# A nanobody against a Chloroflexota metallopeptidase

The surface this nanobody covers combines an exposed strand, hydrophobic patches on nearby helices and loops, and a helical stretch rich in glutamate and histidine. It belongs to a metallopeptidase family protein from Chloroflexota.

Target sequence: MISISREQFESLVREALSQLPNEVRNHLNNVDVVVDGSASTSQLVGTGIPNEMELLGLYEGIPLTERYGYDLVLPDKITLFQKPIETICETQEQITEEIKATIVHEIGHHFGIDDDRLHNLGL

Starting nanobody: QWQLVESGGGLVQAGGSLRLSCTASGFTVRFNLMGWYRQTAGNEREWVAFIFRSGSLNYADSVKGRFTISRDNAKNTVYLQMNSLKPEDTAVYYCATIESGRGIFISWGQGTPVTVSS

Predicted starting complex, target first:
Amino acid sequence: MISISREQFESLVREALSQLPNEVRNHLNNVDVVVDGSASTSQLVGTGIPNEMELLGLYEGIPLTERYGYDLVLPDKITLFQKPIETICETQEQITEEIKATIVHEIGHHFGIDDDRLHNLGL
Amino acid sequence: QWQLVESGGGLVQAGGSLRLSCTASGFTVRFNLMGWYRQTAGNEREWVAFIFRSGSLNYADSVKGRFTISRDNAKNTVYLQMNSLKPEDTAVYYCATIESGRGIFISWGQGTPVTVSS
Repeated sequence: MISISREQFESLVREALSQLPNEVRNHLNNVDVVVDGSASTSQLVGTGIPNEMELLGLYEGIPLTERYGYDLVLPDKITLFQKPIETICETQEQITEEIKATIVHEIGHHFGIDDDRLHNLGL
Repeated sequence: QWQLVESGGGLVQAGGSLRLSCTASGFTVRFNLMGWYRQTAGNEREWVAFIFRSGSLNYADSVKGRFTISRDNAKNTVYLQMNSLKPEDTAVYYCATIESGRGIFISWGQGTPVTVSS
């Protein structure tokens, strides 16, 4: 496994985003991509995944019940979990590849782009 | 409908070799990160080896130089060649991939047991 700083990991996220095809990037216009170390207990319960080292990314929408600040429209969020991703990787290149795959699969799942379509885009 | 089916486990003497196979159905191994985890008695599952979509490889330190992961895209199959086996390699071995669902997570097959006797 490889261990890098949060700042370096975030730099690889920006690099991975720049490498995405335009069709995928266009789906991210109103989606924040953020980094956490690992999934929280509430995120694990919500996904049904028992171990934080097994959850690499998560797409989350902002519930309407959190509209106490009226007229606030918050974007949806993709969280990348640094620790699980680093554990399965040996190089920064592998991290960038896994970040791309994680984002692409989250976008495909959330927006209904099937695996065959994604493979035709080179992903 | 997609599945991972492991095979090739069994009993082997220390110093011996086994080749594990993982055949995928419902998706294409060439386009996905594929790998192997193992679980020893009383412990959490640990990763063993991965083959990335690009063809790049990653191995856990405990198996480097002894285990080799490979794939056969025509057979939609991933292999783990295990050489110079030690009693410490005794585990249930799981083929693994990344699945999309309520998140992006590691998913496994049913597992194939491997016992390395002294």

All structures and binding changes here are computed predictions, with nothing measured. Residues are numbered sequentially along each chain, without an antibody numbering scheme. Each round makes replacements in the parent, the best nanobody so far.

## CDR2 and CDR3 against the helices

Round 1. The binder's Phe52 rests against target Cys89, Gln94 and Glu97. What does Phe52 to Thr do?

Prediction: The variant comes out behind the parent, with no reliable placement on the target. Threonine is probably too small to cover the surface under the ring.

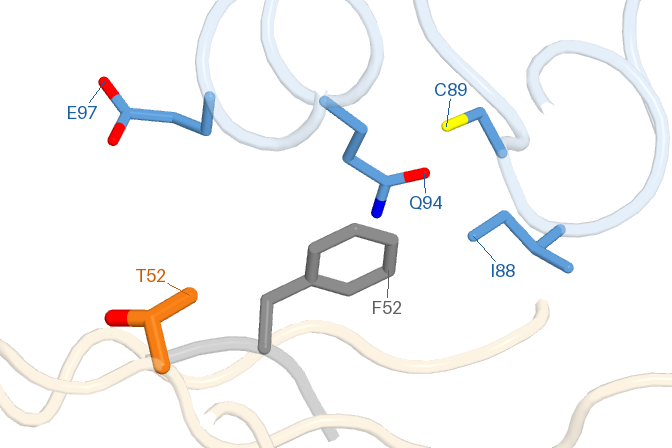
Phe52 to Thr, with the old side chain gray, the new one orange, and target Ile88, Cys89, Gln94 and Glu97 blue. In every panel, a dashed line is a polar contact in that particular model; a bond that most other predictions lack is treated as absent in the text.

Round 2. In CDR3, Ile98 only grazes target Leu56 and Glu98. How does Ile98 to Ala fare?

Prediction: Expected affinity is lower, and the binding pose is uncertain. Such light contacts hardly explain the loss, though isoleucine may support the loop's shape.

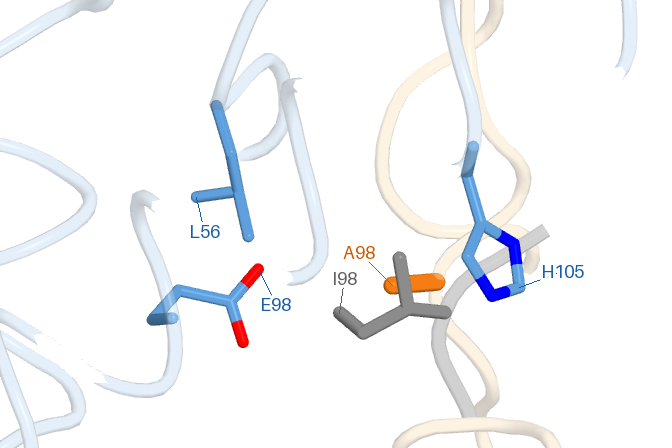
Ile98 to Ala near target Leu56, Glu98 and His105.

Round 3. The binder's Ser100 lies against target His109. What follows from Ser100 to His?

Prediction: This design comes out ahead and becomes the parent. His100 hydrogen-bonds to target Tyr59 and meets Thr102 and His105, suggesting that the larger polar ring reaches partners serine cannot. Elsewhere, binder Asn58 gains a hydrogen bond to target Gln94.

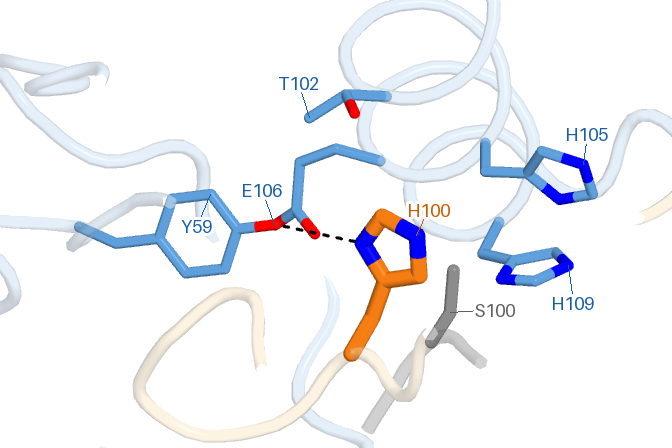
Ser100 to His among target Tyr59, Thr102, His105 and His109.

Round 4. Besides that bond, binder Asn58 hydrogen-bonds to the backbone of target Ile88 and touches Glu90. What about Asn58 to Tyr?

Prediction: Modelled affinity is far lower, and no dependable complex emerges. A bulky ring probably cannot fit where the compact amide makes its hydrogen bonds.

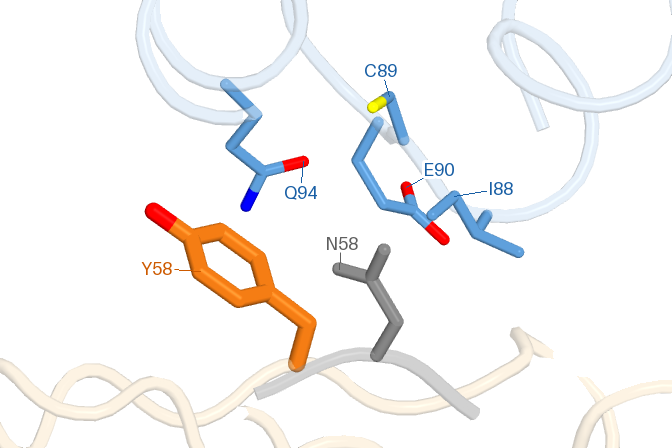
Asn58 to Tyr beside target Ile88, Glu90 and Gln94.

## The target strand and its surroundings

Round 5. Binder Ile104 pairs its backbone with target Leu56 and Gly57, and also contacts Tyr59 and Thr102. How does Ile104 to Asn compare?

Prediction: The two come out about level, so the parent stays. Asn104 keeps the pairing and adds hydrogen bonds with target Glu106 and the backbone of Thr102. These may simply offset the lost hydrophobic packing.

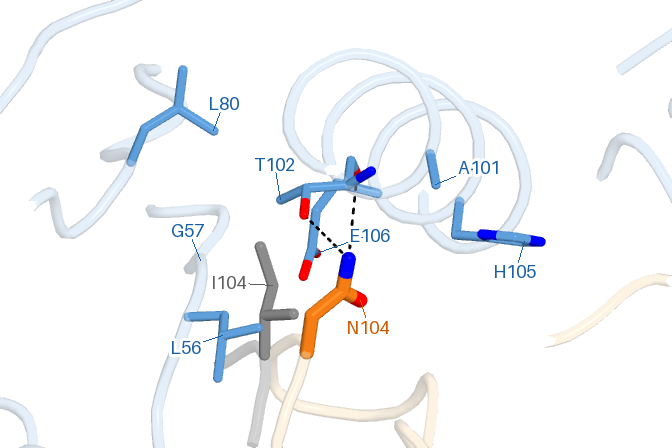
Ile104 to Asn with target Leu56, Gly57, Thr102 and Glu106.

Round 6. In CDR1, Phe31 contacts target Asp115 and His119, and Asn32 brushes target His105. In CDR3, Phe105 covers target Ile49 and Leu55. What happens with Phe31 to Met, Asn32 to Ser and Phe105 to Trp together?

Prediction: The combination falls far behind, without a trustworthy pose. Tryptophan might crowd its patch, but the three effects cannot be separated.

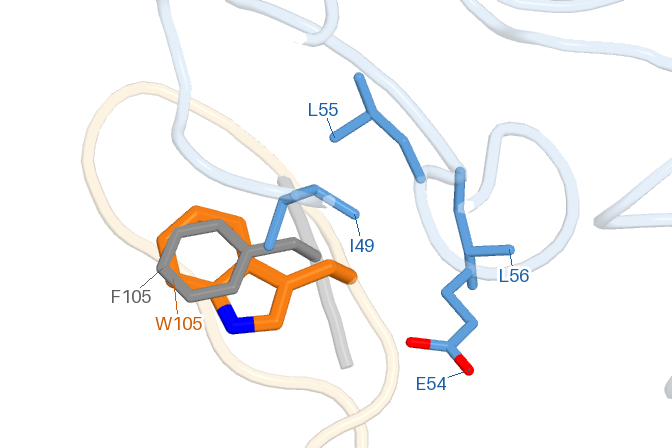
Phe105 to Trp near target Ile49 and Leu55.

Round 7. Binder Gly103 skims target Gly57, Leu58 and Tyr59, binder Ile104 pairs with that strand, and binder Phe105 covers target Ile49 and Leu55. What comes of Gly103 to Ala, Ile104 to Ala and Phe105 to Tyr?

Prediction: Computed affinity is higher, and all three replacements carry forward. Ala104 retains the pairing, Tyr105 covers the same patch, and binder Arg102 gains a backbone-to-backbone hydrogen bond with target Tyr59. Together, the changes may let the loop lie more closely along the strand.

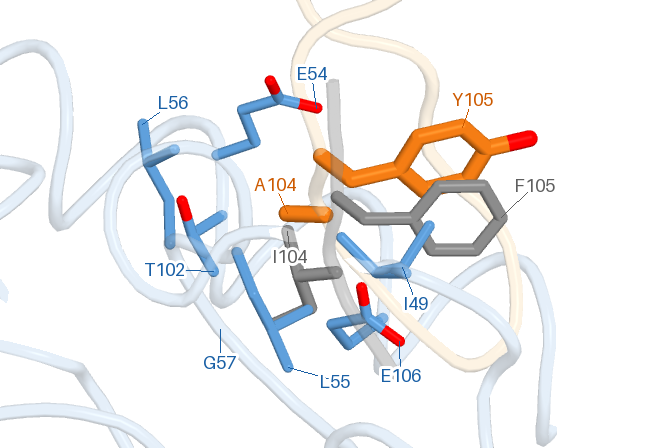
Ile104 to Ala and Phe105 to Tyr beside target Ile49, Leu55, Leu56 and Gly57.

## The CDR2 face and the base of CDR3

Round 8. Binder Arg53 and Ser54 hydrogen-bond to target Glu97, and the arginine also reaches the backbone of target Leu123. Binder Ile98 now sits against target Leu56 and Glu98. How do Arg53 to Leu, Ser54 to His and Ile98 to Gln fare?

Prediction: The variant comes out far behind and cannot be placed with confidence. Lost side-chain hydrogen bonds or a polar residue at 98 could each contribute.

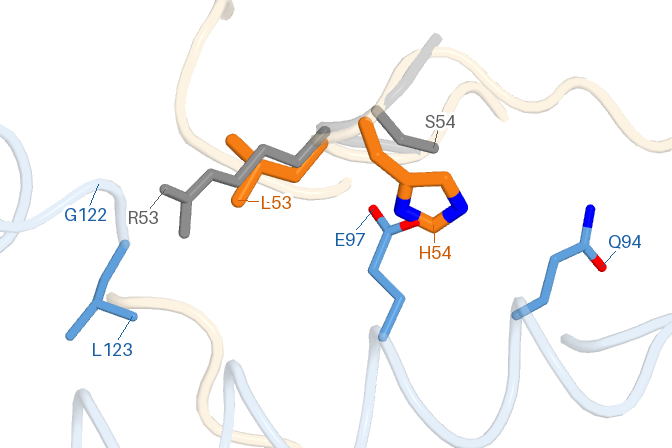
Arg53 to Leu and Ser54 to His, overlaid on the parent's pose near target Glu97 and Leu123.

Round 9. Binder Phe52 still lies across target Cys89, Gln94 and Glu97. What does Phe52 to Asn do?

Prediction: Expected affinity is much lower, and the pose is unresolved. As with threonine, a small polar group seems unable to replace the ring's broad contact.

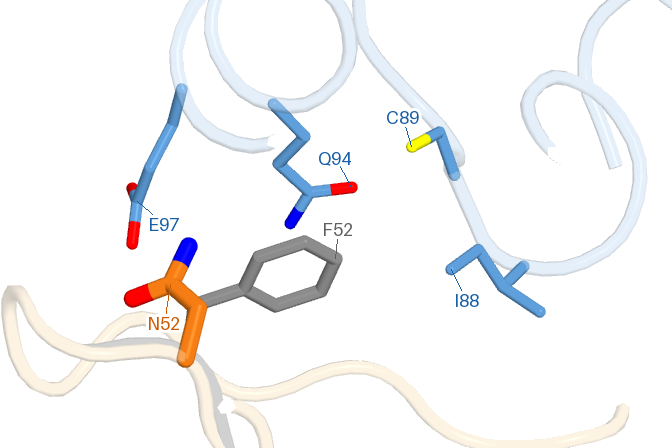
Phe52 to Asn, overlaid on the parent's pose beside target Cys89, Gln94 and Glu97.

Round 10. Binder Leu57 grazes target Gln94, and binder Tyr105 covers target Ile49 and Leu55. Its neighbor Ile106 pairs backbones with target Glu54 and leans on Leu56. What follows from Leu57 to His, Tyr105 to His and Ile106 to Asn?

Prediction: This set lands far behind the parent, with no convincing pose. Making several packing side chains more polar may be the cause, though no single replacement can be blamed.

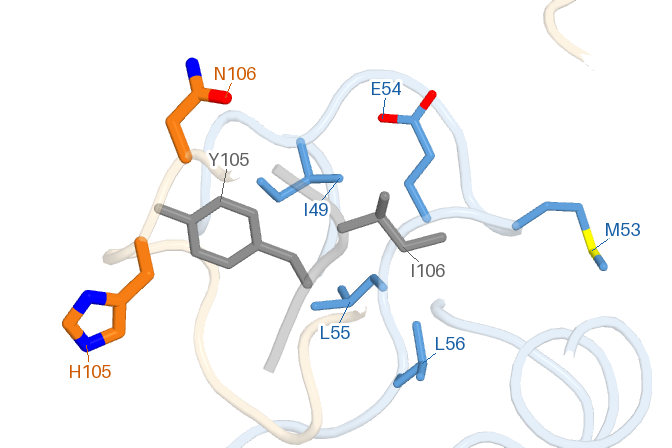
Tyr105 to His and Ile106 to Asn, overlaid on the parent's pose near target Ile49, Glu54, Leu55 and Leu56.

Round 11. In CDR2, Phe50 presses against target Ile88. How does Phe50 to Leu compare?

Prediction: Modelled affinity is far higher, and this variant becomes the parent. Leu50 still meets Ile88, while framework Trp47 gains contact with that residue and a hydrogen bond to the backbone of target Thr87. Binder His100 also reaches target Ala101. The smaller hydrophobic side chain probably lets the surrounding surface settle closer.

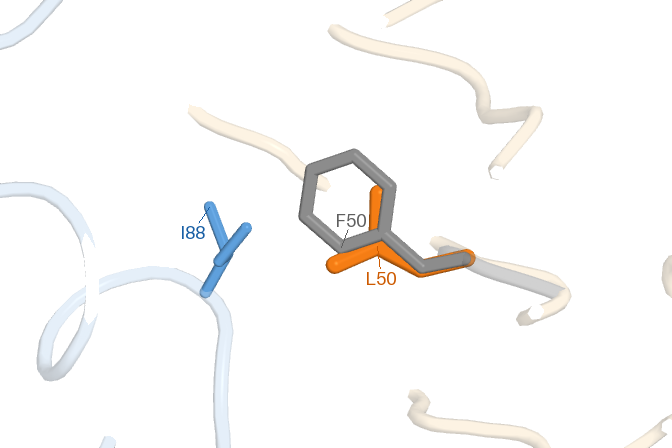
Phe50 to Leu beside target Ile88.

Round 12. The binder's own Tyr59 makes only faint contact with target Glu90. What about Tyr59 to Pro?

Prediction: Proline comes out behind and has no stable target contact. Binder Trp47 loses its packing against target Ile88, and binder Arg53 loses a hydrogen bond to the backbone of target Gly122. Proline's constrained backbone may distort CDR2 and shift its neighbors.

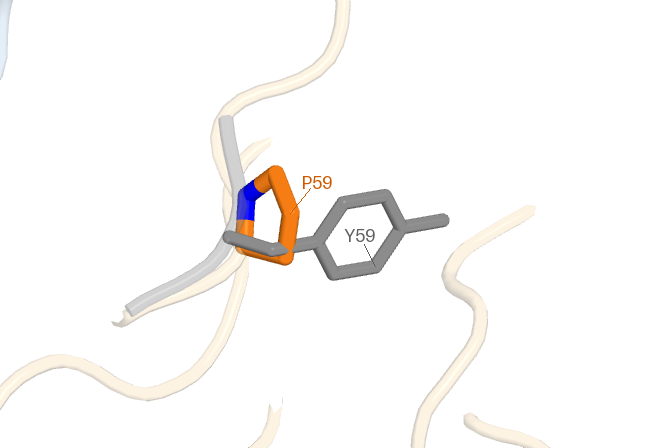
Tyr59 to Pro in the binder, with no target residue close enough to draw.

## CDR3 and CDR1 at the flanks

Round 13. Binder Tyr105 rests on target Ile49 and Leu55. What does Tyr105 to Phe change?

Prediction: Computed affinity is essentially unchanged, and the parent keeps tyrosine. Phenylalanine touches the same pair, so the hydroxyl seems dispensable. The gain in round 7 therefore probably comes from one or both alanines.

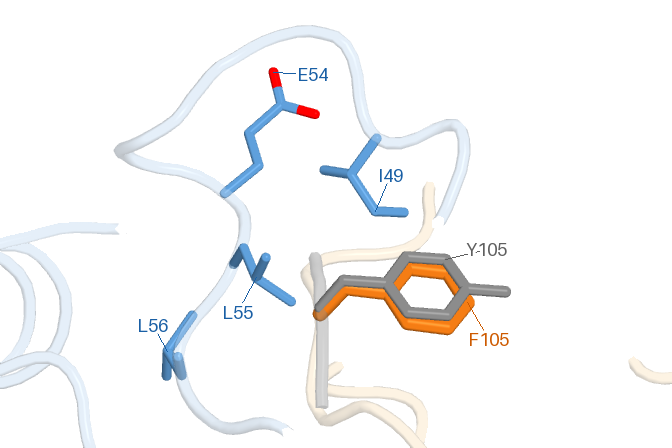
Tyr105 to Phe against target Ile49 and Leu55.

Round 14. At the same hydrophobic patch, how does Tyr105 to Arg fare?

Prediction: It comes out about even with the parent and is not kept. Arg105 contacts target Ile49 but no longer packs against Leu55, while binder Arg102 gains contacts with target Leu58 and Tyr59. Arginine's long carbon chain may partly stand in for the ring.

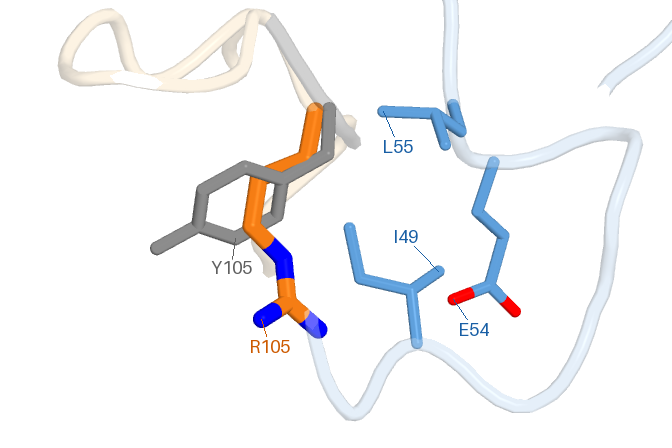
Tyr105 to Arg near target Ile49, Glu54 and Leu55.

Round 15. In CDR1, Phe31 leans on target His119. What happens with Phe31 to Gly?

Prediction: Expected affinity holds roughly steady, and the parent stands. Glycine makes no lasting target contact, which suggests that the ring contributes little.

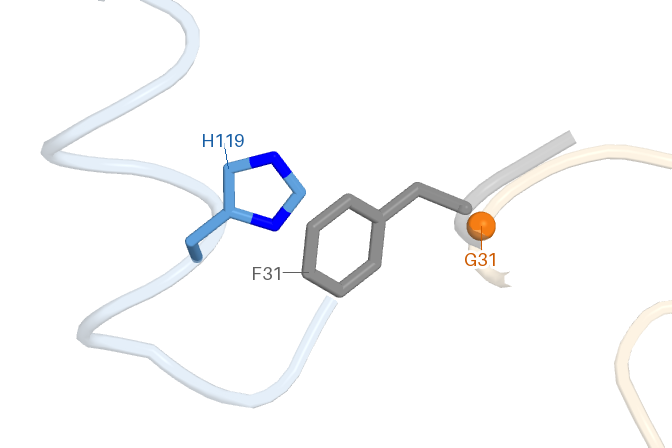
Phe31 to Gly beside target His119.

Round 16. With that ring still against target His119 in the parent, what does Phe31 to Asp do?

Prediction: Neither design comes out clearly ahead, so Phe31 stays. Asp31 only brushes His119, while binder Arg102 gains contact with target Leu58 and binder Trp108 hydrogen-bonds to target Glu54. Position 31 appears tolerant of both size and charge.

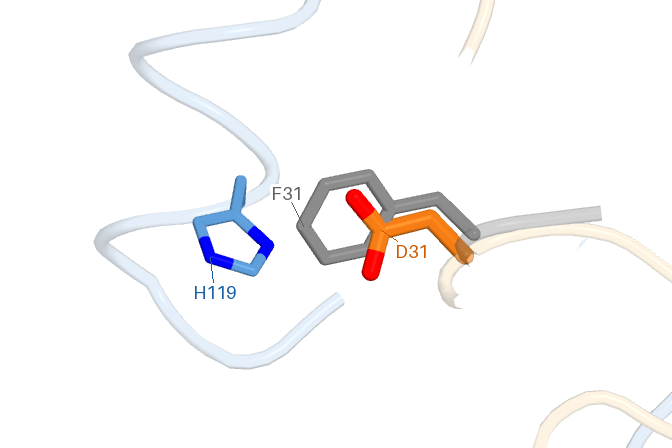
Phe31 to Asp beside target His119.

## The whole interface

The best design is the one from round 11, which comes out far ahead of the start in the prediction and has a confidently modelled interface. It carries Phe50 to Leu, Ser100 to His, Gly103 to Ala, Ile104 to Ala and Phe105 to Tyr.

Final nanobody: QWQLVESGGGLVQAGGSLRLSCTASGFTVRFNLMGWYRQTAGNEREWVALIFRSGSLNYADSVKGRFTISRDNAKNTVYLQMNSLKPEDTAVYYCATIEHGRAAYISWGQGTPVTVSS

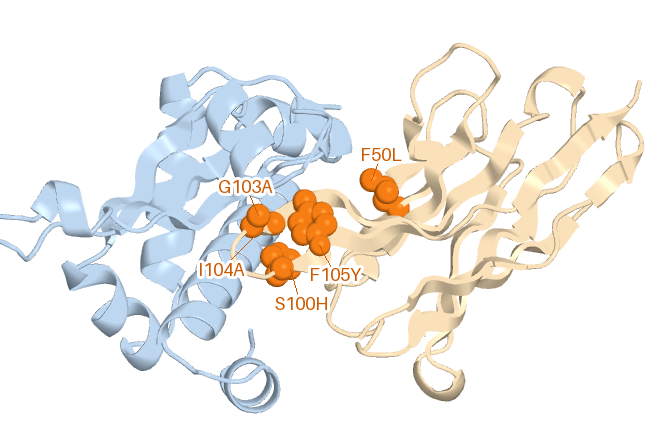
The final complex, with the target pale blue, the binder pale orange and side chains that differ from the start as orange spheres.

Against target Ile88 through Glu97, the predictions favor a binder with a medium-sized hydrophobic residue at 50 beside Trp47, a broad ring at 52 and a compact amide at 58. Binder Arg53, Ser54 and Ser56 supply further hydrogen bonds.

Along the target strand, they favor backbone pairing through binder positions 102, 104 and 106, with alanines at 103 and 104 as a pair. Nearby, they favor isoleucine at binder position 98 and histidine at 100, facing target Ala101 and His105. Binder position 105 accepts tyrosine, phenylalanine or arginine, and position 31 accepts phenylalanine, glycine or aspartate.

The predictions argue against small polar residues at 52, tyrosine at 58, proline at 59 and alanine at 98. Changes at 32, 53, 54, 57 and 106 also call for caution, although the evidence there comes only from combined replacements.